Substitutions in a nanobody against a DUF5615 domain-containing protein

A loop glutamate is the most distinctive residue of this site on the DUF5615 domain-containing protein, because the starting nanobody gathers much of its CDR2 around it. The structures and binding effects described here are all computed predictions, and none has been measured.

The target sequence is: MRFLIDADLPYSLADILSRYGHEAIRVRDTLGSATDEEVFDYANRNECIVVTRDLGFAEDFMKKRGFGLLLVRLPYYFTANRIKKIFVEFLKEVNINELVNSITVLELGRYRIKKLLTP

The starting nanobody is: QVQLVESGGGLVQAGGSLRLSCAASGYTDDIFAMGWYRQAPGKERELVAGIYIGRGTTYYADSVKGRFTISRDNAKNTVYLQMNSLKPEDTAVYYCAARTFGYKPKEYWGQGTQVTVSS

Folding the sequences together gives this model.
Amino acid sequence: MRFLIDADLPYSLADILSRYGHEAIRVRDTLGSATDEEVFDYANRNECIVVTRDLGFAEDFMKKRGFGLLLVRLPYYFTANRIKKIFVEFLKEVNINELVNSITVLELGRYRIKKLLTP
Amino acid sequence: QVQLVESGGGLVQAGGSLRLSCAASGYTDDIFAMGWYRQAPGKERELVAGIYIGRGTTYYADSVKGRFTISRDNAKNTVYLQMNSLKPEDTAVYYCAARTFGYKPKEYWGQGTQVTVSS
């Protein structure tokens, strides 16, 4: 699976995804200071699951029915290491193919998947 | 604009197979995803399967996983739905749909093809 990781998430998430056999792209490294529209378009053209903390972007993504999105809804004061540990536990439990055509919300101790209405 | 033409519907006995085709024509360069919806009498239209045009990632409704396979001939902008192990509850009008890239995506629909599965 290919992932596009928003700039407001720890860089080490890319390394974790690579250890699980996935391709990980950082927005900062590829797109720089991209707008929401540029991130949305890039992710869909390249079939990337967007990983973000931005609720507003995730809501727009759902309405426009993009390729797939993982919303990280963890307290803003969590350290990068704590976010990383939760992300590793998530990757051990999730069926990664369920991230396609969906919005998945990762919270402390659980995740939820909502399917998008695509053609 | 994009035009979609379905073919391959018909009458088949339970346990049988059918293959649907959807040919896209017109301004197809901006197509993001193509796929199939179905609508049975008295029910709402539901997603069956889809394919993303870039890397060819596929997705399926739970009710058809393992029985239906979506594929694409990129050279002809044609999408196929191979339907195996058909059940009477698969009886519906099957619609091809396409959606474009962009922050304001456009949706296109075919006229539908009837699939009837007799017991």
């Amino acid at each position: 699976m290919r992932f596009l990781i928003d700039a407001d998430l720890p860089y080490s998430l890319a390394d974790i995804l690579s250890r699980y056999g996935h391709e990980a792209i950082r927005v900062r490294d590829t797109l720089g200071s991209a707008t929401d529209e540029e991130v949305f378009d890039y992710a869909n053209r390249n079939e990337c699951i967007v990983v973000t903390r931005d609720l507003g972007f995730a809501e727009d993504f759902m309405k426009k029915r993009g390729f797939g999105l993982l919303l990280v809804r963890l307290p803003y004061y969590f350290t990068a290491n704590r976010i990383k540990k939760i992300f590793v536990e998530f990757l051990k439990e999730v069926n990664i193919n369920e991230l396609v055509n969906s919005i998945t919300v990762l919270e402390l101790g659980r995740y939820r998947i909502k399917k998008l209405l695509t053609p | 604009q994009v035009q979609l033409v379905e073919s391959g519907g018909g009458l088949v006995q339970a346990g049988g197979s059918l293959r649907l085709s959807c040919a896209a024509s017109g301004y197809t360069d901006d197509i993001f995803a193509m796929g199939w919806y179905r609508q049975a009498p008295g029910k709402e239209r539901e997603l069956v399967a889809g394919i993303y045009i870039g890397r060819g990632t596929t997705y399926y409704a739970d009710s058809v996983k393992g029985r239906f396979t979506i594929s694409r001939d990129n050279a002809k902008n044609t999408v196929y739905l191979q339907m195996n192990s058909l059940k009477p509850e698969d009886t519906a009008v099957y619609y091809c749909a396409a959606r474009t890239f962009g922050y304001k995506p456009k949706e296109y629909w075919g006229q539908g093809t009837q699939v009837t599965v007799s017991s």

Numbering runs sequentially along each chain and follows no antibody scheme. The glutamate is target E47, which takes hydrogen bonds from binder G54, R55 and T57. Beside it, target F67 and V100 form a hydrophobic patch under binder Y52 and T57. CDR3 covers the target helix carrying E37, F40, N44 and R45, and also reaches K64 and R65. Each candidate is made from the best design so far, the baseline, and compared with it.

F101→T, in CDR3, probably ranks worse than the starting design. The phenylalanine lies against target N44 and R45, whereas the smaller threonine only grazes F40, N44, K64 and R65. Binder R99 also loses its close approach to the like-charged target R65, but that relief may not pay for the lost packing. The baseline is unchanged.

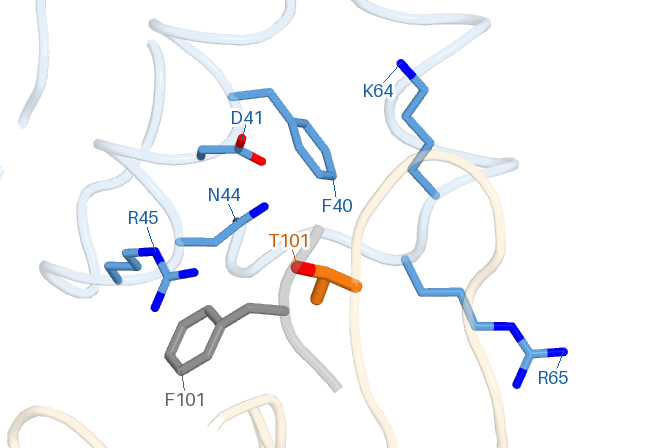
F101→T is shown with target F40, D41, N44, R45, K64 and R65, with the old side chain gray, the new one orange and the target residues blue. These views use one predicted model apiece and draw its polar contacts as dashes; the discussion ignores those that don't recur across predictions.

G54→R and R55→F in CDR2, together with F101→T, are predicted to stabilize the complex. Both CDR2 positions keep their backbone hydrogen bonds to target E47, and R54 adds a hydrogen bond to target N46. At binder position 55, an arginine close to target R2 gives way to a neutral ring that rests on R2, N46 and E47, plausibly removing a repulsion. T101 touches target R45.

Elsewhere, binder Y37 gains a hydrogen bond to target R65, binder L47 pairs its backbone with that of target L117, and binder Y59 reaches target V100, while binder R99 leaves target P119. Since F101→T alone is probably unfavorable, the CDR2 pair is the likelier source of the gain, although their shares cannot be separated. All three substitutions enter the baseline.

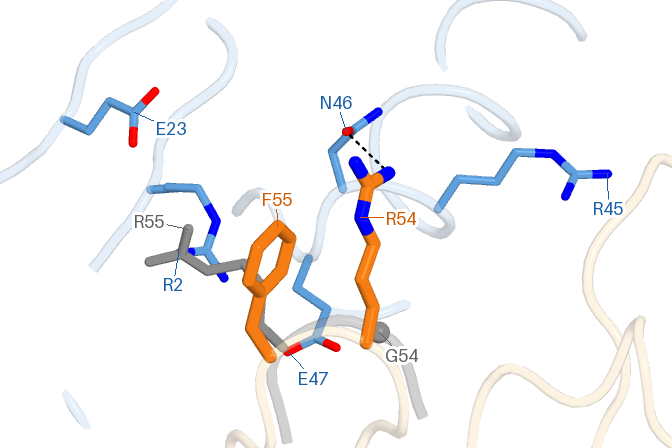
R55→F and G54→R are shown with target R2, E23, R45, N46 and E47.

Y103→F, in CDR3, is favored by the calculation. The tyrosine contacts target E37 and K64 and makes a backbone hydrogen bond to K64, while the phenylalanine keeps only E37. That local loss does not explain the result, but other residues pick up interactions. Binder D30 forms a salt bridge with target R45, and binder Y52 and R99 hydrogen-bond to the backbones of target F67 and R65, respectively. A like-charge approach between binder D62 and target E98 also disappears in this model. Removing the hydroxyl may let the loops settle better, and F103 is carried forward.

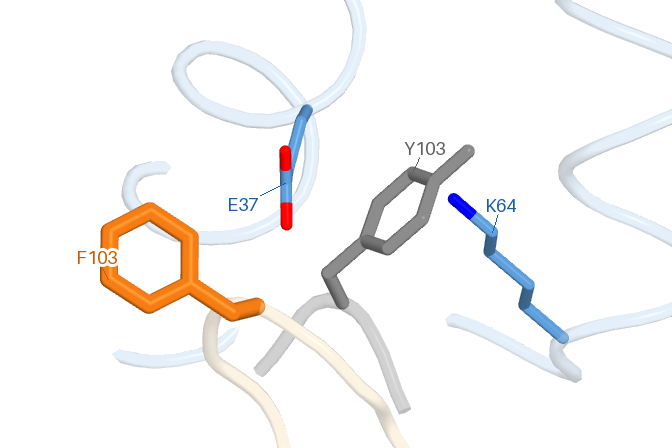
Y103→F is shown beside target E37 and K64.

Y52→A, in CDR2, gives a predicted gain. The tyrosine covers target E47, F67 and V100 and hydrogen-bonds to the F67 backbone. Alanine gives up V100 and that bond but still touches E47 and F67. Meanwhile, the backbones of binder G56 and D29 gain hydrogen bonds to target E47 and R45, respectively, and binder F32 recovers its contact with target F67. A reasonable inference is that a small side chain here leaves room for the surrounding residues to fit against the target. A52 joins the baseline.

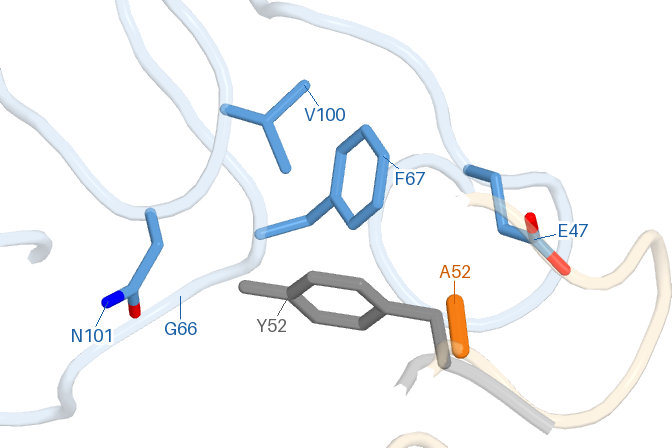
Y52→A is shown with target E47, G66, F67, V100 and N101.

Y59→V, in CDR2, is predicted to destabilize the complex strongly. The tyrosine lies across target V100 and N101, but valine finds no lasting contact and the nanobody shifts on the target. The framework hydrogen bonds from binder Y37 to target R65 and from binder L47 to target L117 are lost as well. The ring's reach seems to help set the orientation of the whole domain, so the baseline keeps Y59.

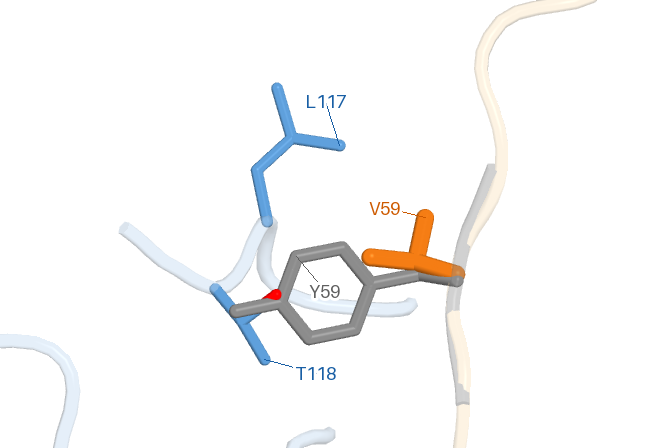
Y59→V is shown with target L117 and T118, with the old binder laid onto the new pose.

P105→E, in CDR3, ranks far worse. Proline sits against target F40 and K64, and with glutamate the nanobody has no reliable placement from which to read new contacts. An acid might look suited to the nearby lysine, but it replaces a compact nonpolar ring that both fits an aromatic surface and restrains the loop. Either loss could matter, and P105 stays.

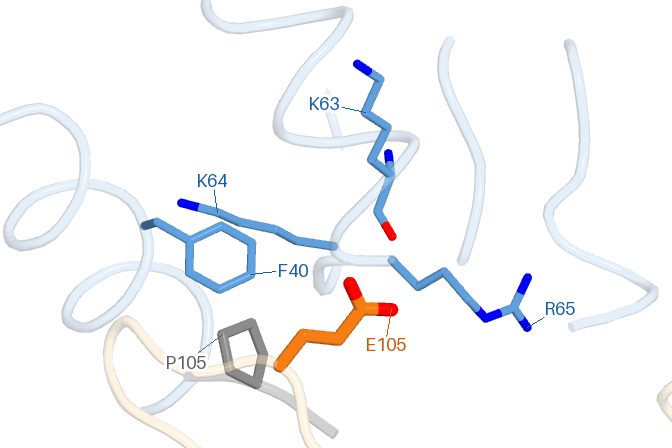
P105→E is laid onto the earlier design's pose beside target F40, K63, K64 and R65.

E107→W, in CDR3, brings a large predicted loss. The glutamate lies along target R65 and forms a salt bridge with it, whereas the tryptophan candidate cannot be positioned with confidence. Although an indole can stack on arginine, it is bulky and offers no countercharge. That charge may be especially useful with binder R99 also close to R65. E107 is retained.

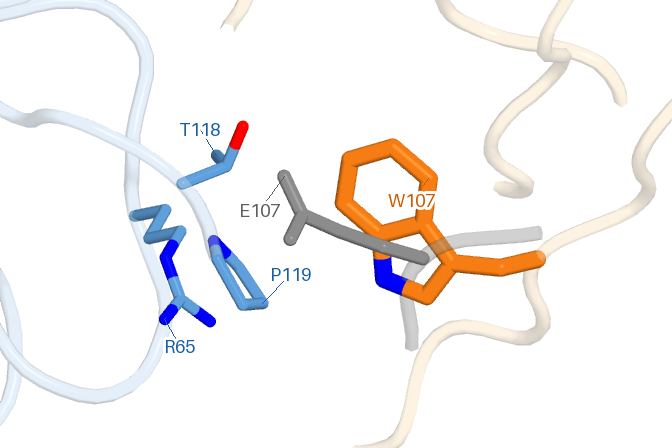
E107→W is shown with target R65, T118 and P119.

D30→S in CDR1, with A52→F and Y59→V in CDR2, is strongly disfavored by the calculation. Serine only brushes target R45, where aspartate makes a salt bridge. F52 adds target V100 to the E47 and F67 contacts, and V59 holds V100 but loses N101. Binder D29 also loses its bond to target R45, and binder F32 and Y37 come off target F67 and P119, respectively. Y59→V is very unfavorable alone and could account for much of this, though the others may contribute. None is kept.

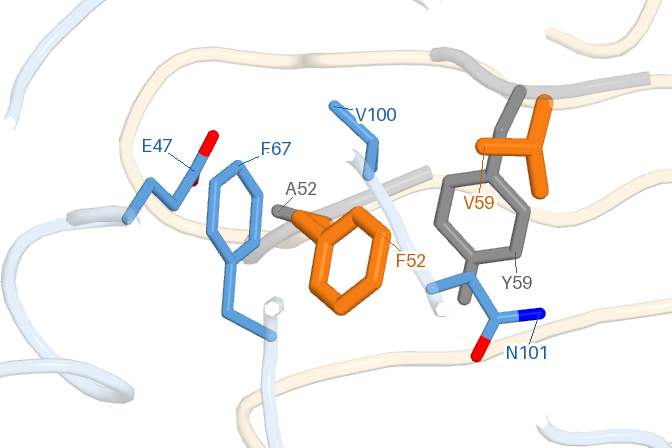
A52→F and Y59→V are shown with target E47, F67, V100 and N101.

A33→G, in CDR1, is computed to be highly unfavorable. Neither the baseline's alanine nor the glycine touches the target consistently, so the contacts do not explain the result. The methyl group may support the neighboring loops, or glycine may make the backbone too flexible. A33 remains.

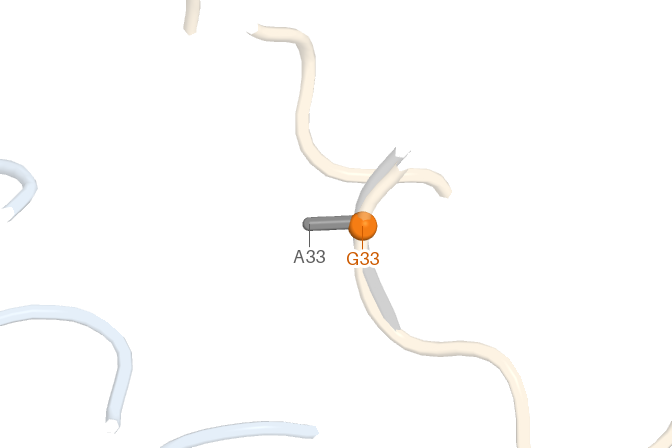
A33→G is shown with no target residue close enough to be drawn.

D30→S and A52→F, combined with K104→S in CDR3, rank worse than the baseline. Binder position 104 has no persistent target contact before or after. S30 loses the salt bridge to target R45, and F52 reaches only E47 and F67, which alanine already touches. Binder F103 gains a backbone hydrogen bond to target K64, but binder D29 loses its bond to R45, and binder F32 leaves target G66 and F67. CDR1 thus loosens in both candidates carrying S30 and F52, although neither isolates the cause. The baseline stands.

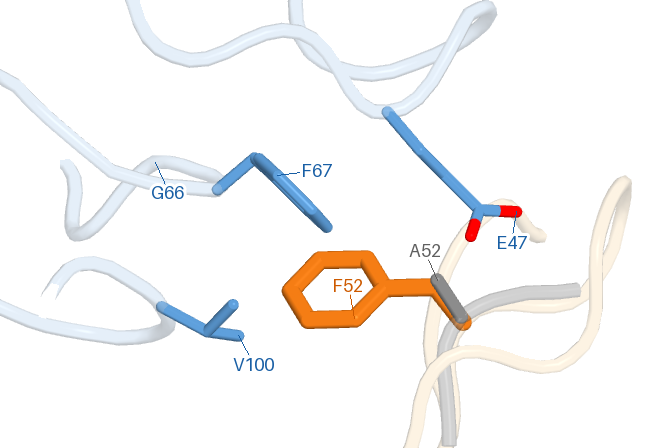
A52→F is shown with target E47, G66, F67 and V100.

For F55→I, in CDR2, the predicted loss is large. Phenylalanine spreads over target R2, N46 and E47 while its backbone bonds to E47, and the isoleucine candidate yields no dependable arrangement of the complex. Hydrophobicity alone appears insufficient. A flat ring may suit the arginine better, and a β-branched side chain may distort this turn. F55 is kept.

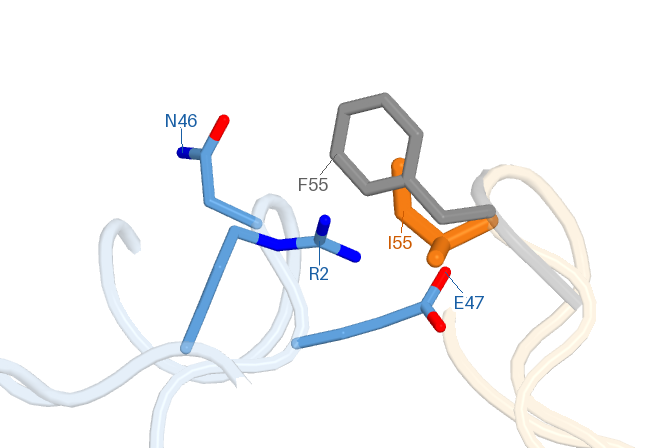
F55→I is laid onto the earlier design's pose beside target R2, N46 and E47.

D30→Y in CDR1, with G102→Y and P105→L in CDR3, is predicted to destabilize the complex severely. In the baseline, D30 pairs with target R45, the G102 backbone bonds to target D41, and P105 rests on target F40 and K64. The candidate's placement is too uncertain to assign contacts. It removes a charge and adds bulk at two positions likely to shape CDR3, but no single substitution can be blamed. All three are dropped.

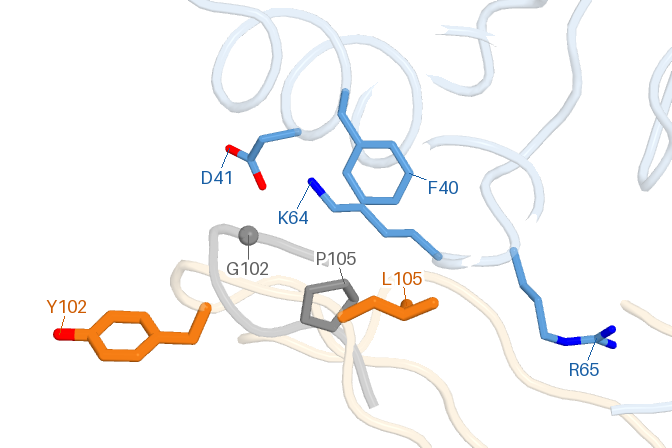
P105→L and G102→Y are laid onto the earlier design's pose beside target F40, D41, K64 and R65.

T101→L, in CDR3, ranks far worse. In the current baseline, threonine hydrogen-bonds to target D41 and N44 and nestles against N44 and R45. Leucine is larger, has no hydroxyl and leaves the binding geometry unresolved. A small polar residue seems to suit the loop as it now sits, and T101 stays. That preference appears to depend on context, since phenylalanine probably ranks better than threonine in the starting design.

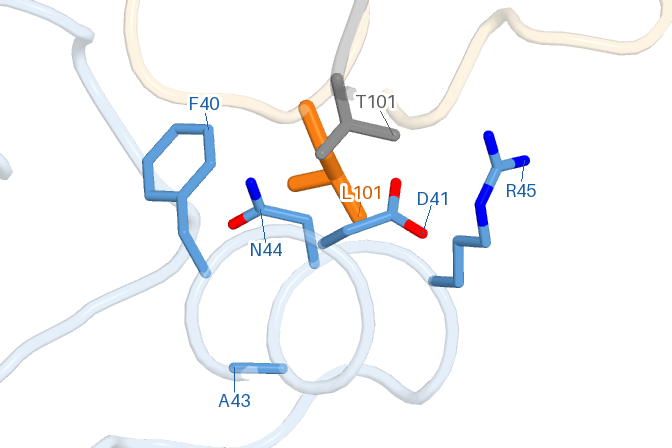
T101→L is laid onto the earlier design's pose beside target F40, D41, A43, N44 and R45.

D30→P, G56→D and F103→L, one in each CDR, are computed to be strongly unfavorable. The original residues supply the salt bridge to target R45, a backbone bond to target E47 and packing against target E37, respectively. No trustworthy model shows what replaces these contacts. Proline cannot make the salt bridge, and an aspartate beside E47 could be repelled, but the effects are not separable. The candidate is set aside.

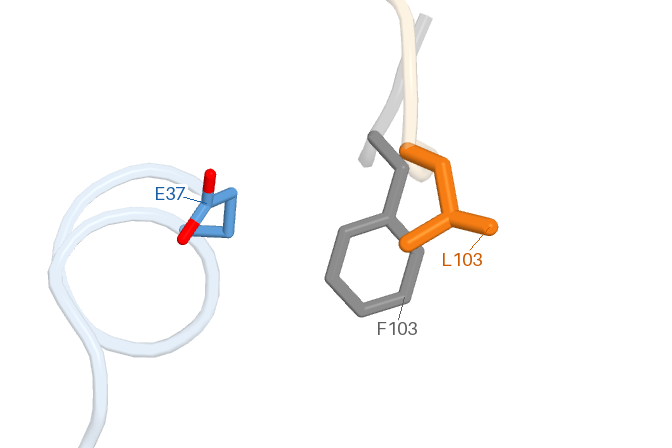
F103→L is laid onto the earlier design's pose beside target E37.

D29→F in CDR1, F55→S in CDR2 and T101→F in CDR3 are heavily disfavored by the calculation. In the baseline, the D29 backbone bonds to target R45, F55 covers target R2, N46 and E47, and T101 bonds to target D41 and N44. The candidate has no well-defined position on the target. Losing the ring at 55 and the hydroxyl at 101 fits the single substitutions F55→I and T101→L, while the effect of D29→F is unknown. None is carried forward.

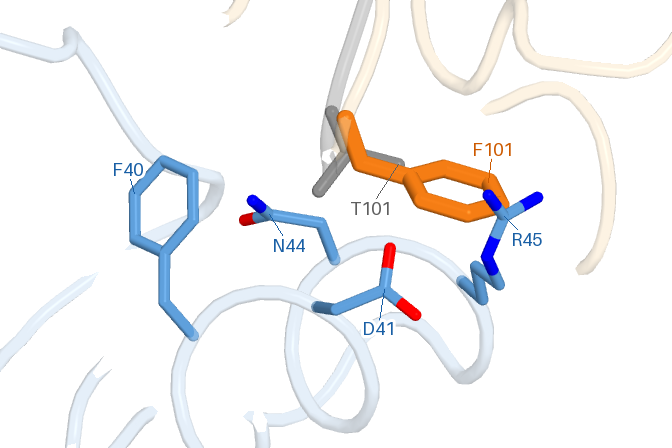
T101→F is laid onto the earlier design's pose beside target F40, D41, N44 and R45.

G56→N, in CDR2, produces a large predicted loss. Glycine hydrogen-bonds through its backbone to target E47, whereas asparagine makes only glancing contact with it. The turn may need glycine's conformational freedom, or simply the absence of a side chain, to close around the glutamate. The baseline keeps G56.

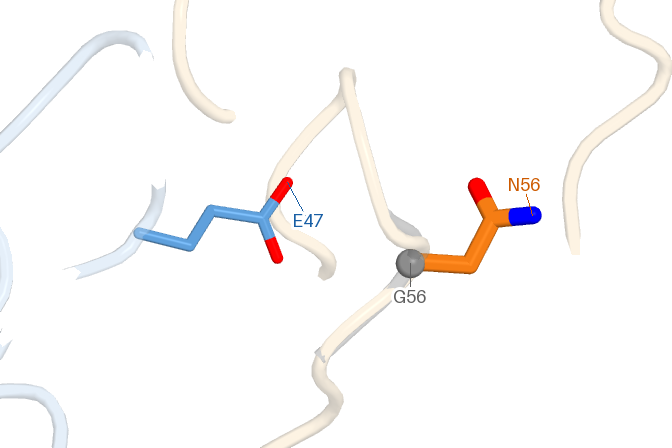
G56→N is shown beside target E47.

The best design overall carries Y52→A, G54→R, R55→F, F101→T and Y103→F. It ranks far better than the starting nanobody, and its interface is predicted with confidence.

Its sequence is: QVQLVESGGGLVQAGGSLRLSCAASGYTDDIFAMGWYRQAPGKERELVAGIAIRFGTTYYADSVKGRFTISRDNAKNTVYLQMNSLKPEDTAVYYCAARTTGFKPKEYWGQGTQVTVSS

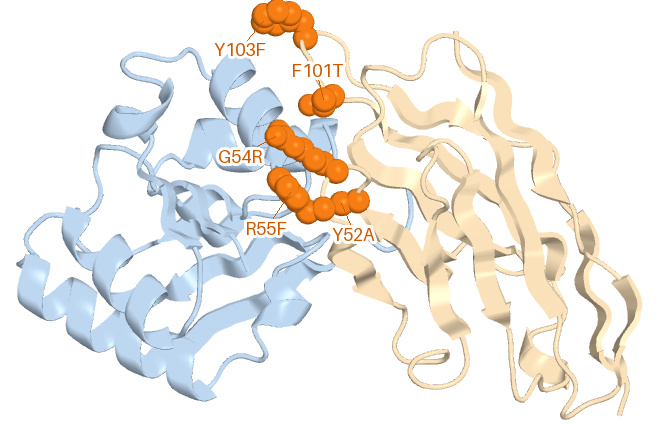
The whole final complex is shown with the target pale blue, the binder pale orange and the side chains that differ from the start as orange spheres.

The predictions favor a binder that surrounds target E47 with backbone hydrogen bonds from positions 54 to 57. That loop does best with a small residue at 52, an aromatic ring at 55 facing target R2, and glycine at 56. Arginine at 54 reaches target N46, though it is never tested alone. Binder F32, T57 and Y59 cover the surface around target F67 and V100, and framework Y37 and L47 add hydrogen bonds to target R65 and L117.

Along the target helix, the favored combination is a small hydroxyl-bearing residue at binder 101 for D41 and N44, phenylalanine at 103 against E37, and proline at 105 against F40. Acids at binder 30 and 107 complement target R45 and R65. In this setting, the predictions argue against replacing the rings at 55 and 59 with branched aliphatic side chains, putting larger hydrophobic residues at 101 or 107, or disturbing A33, G56 and P105, which probably hold the loops in shape.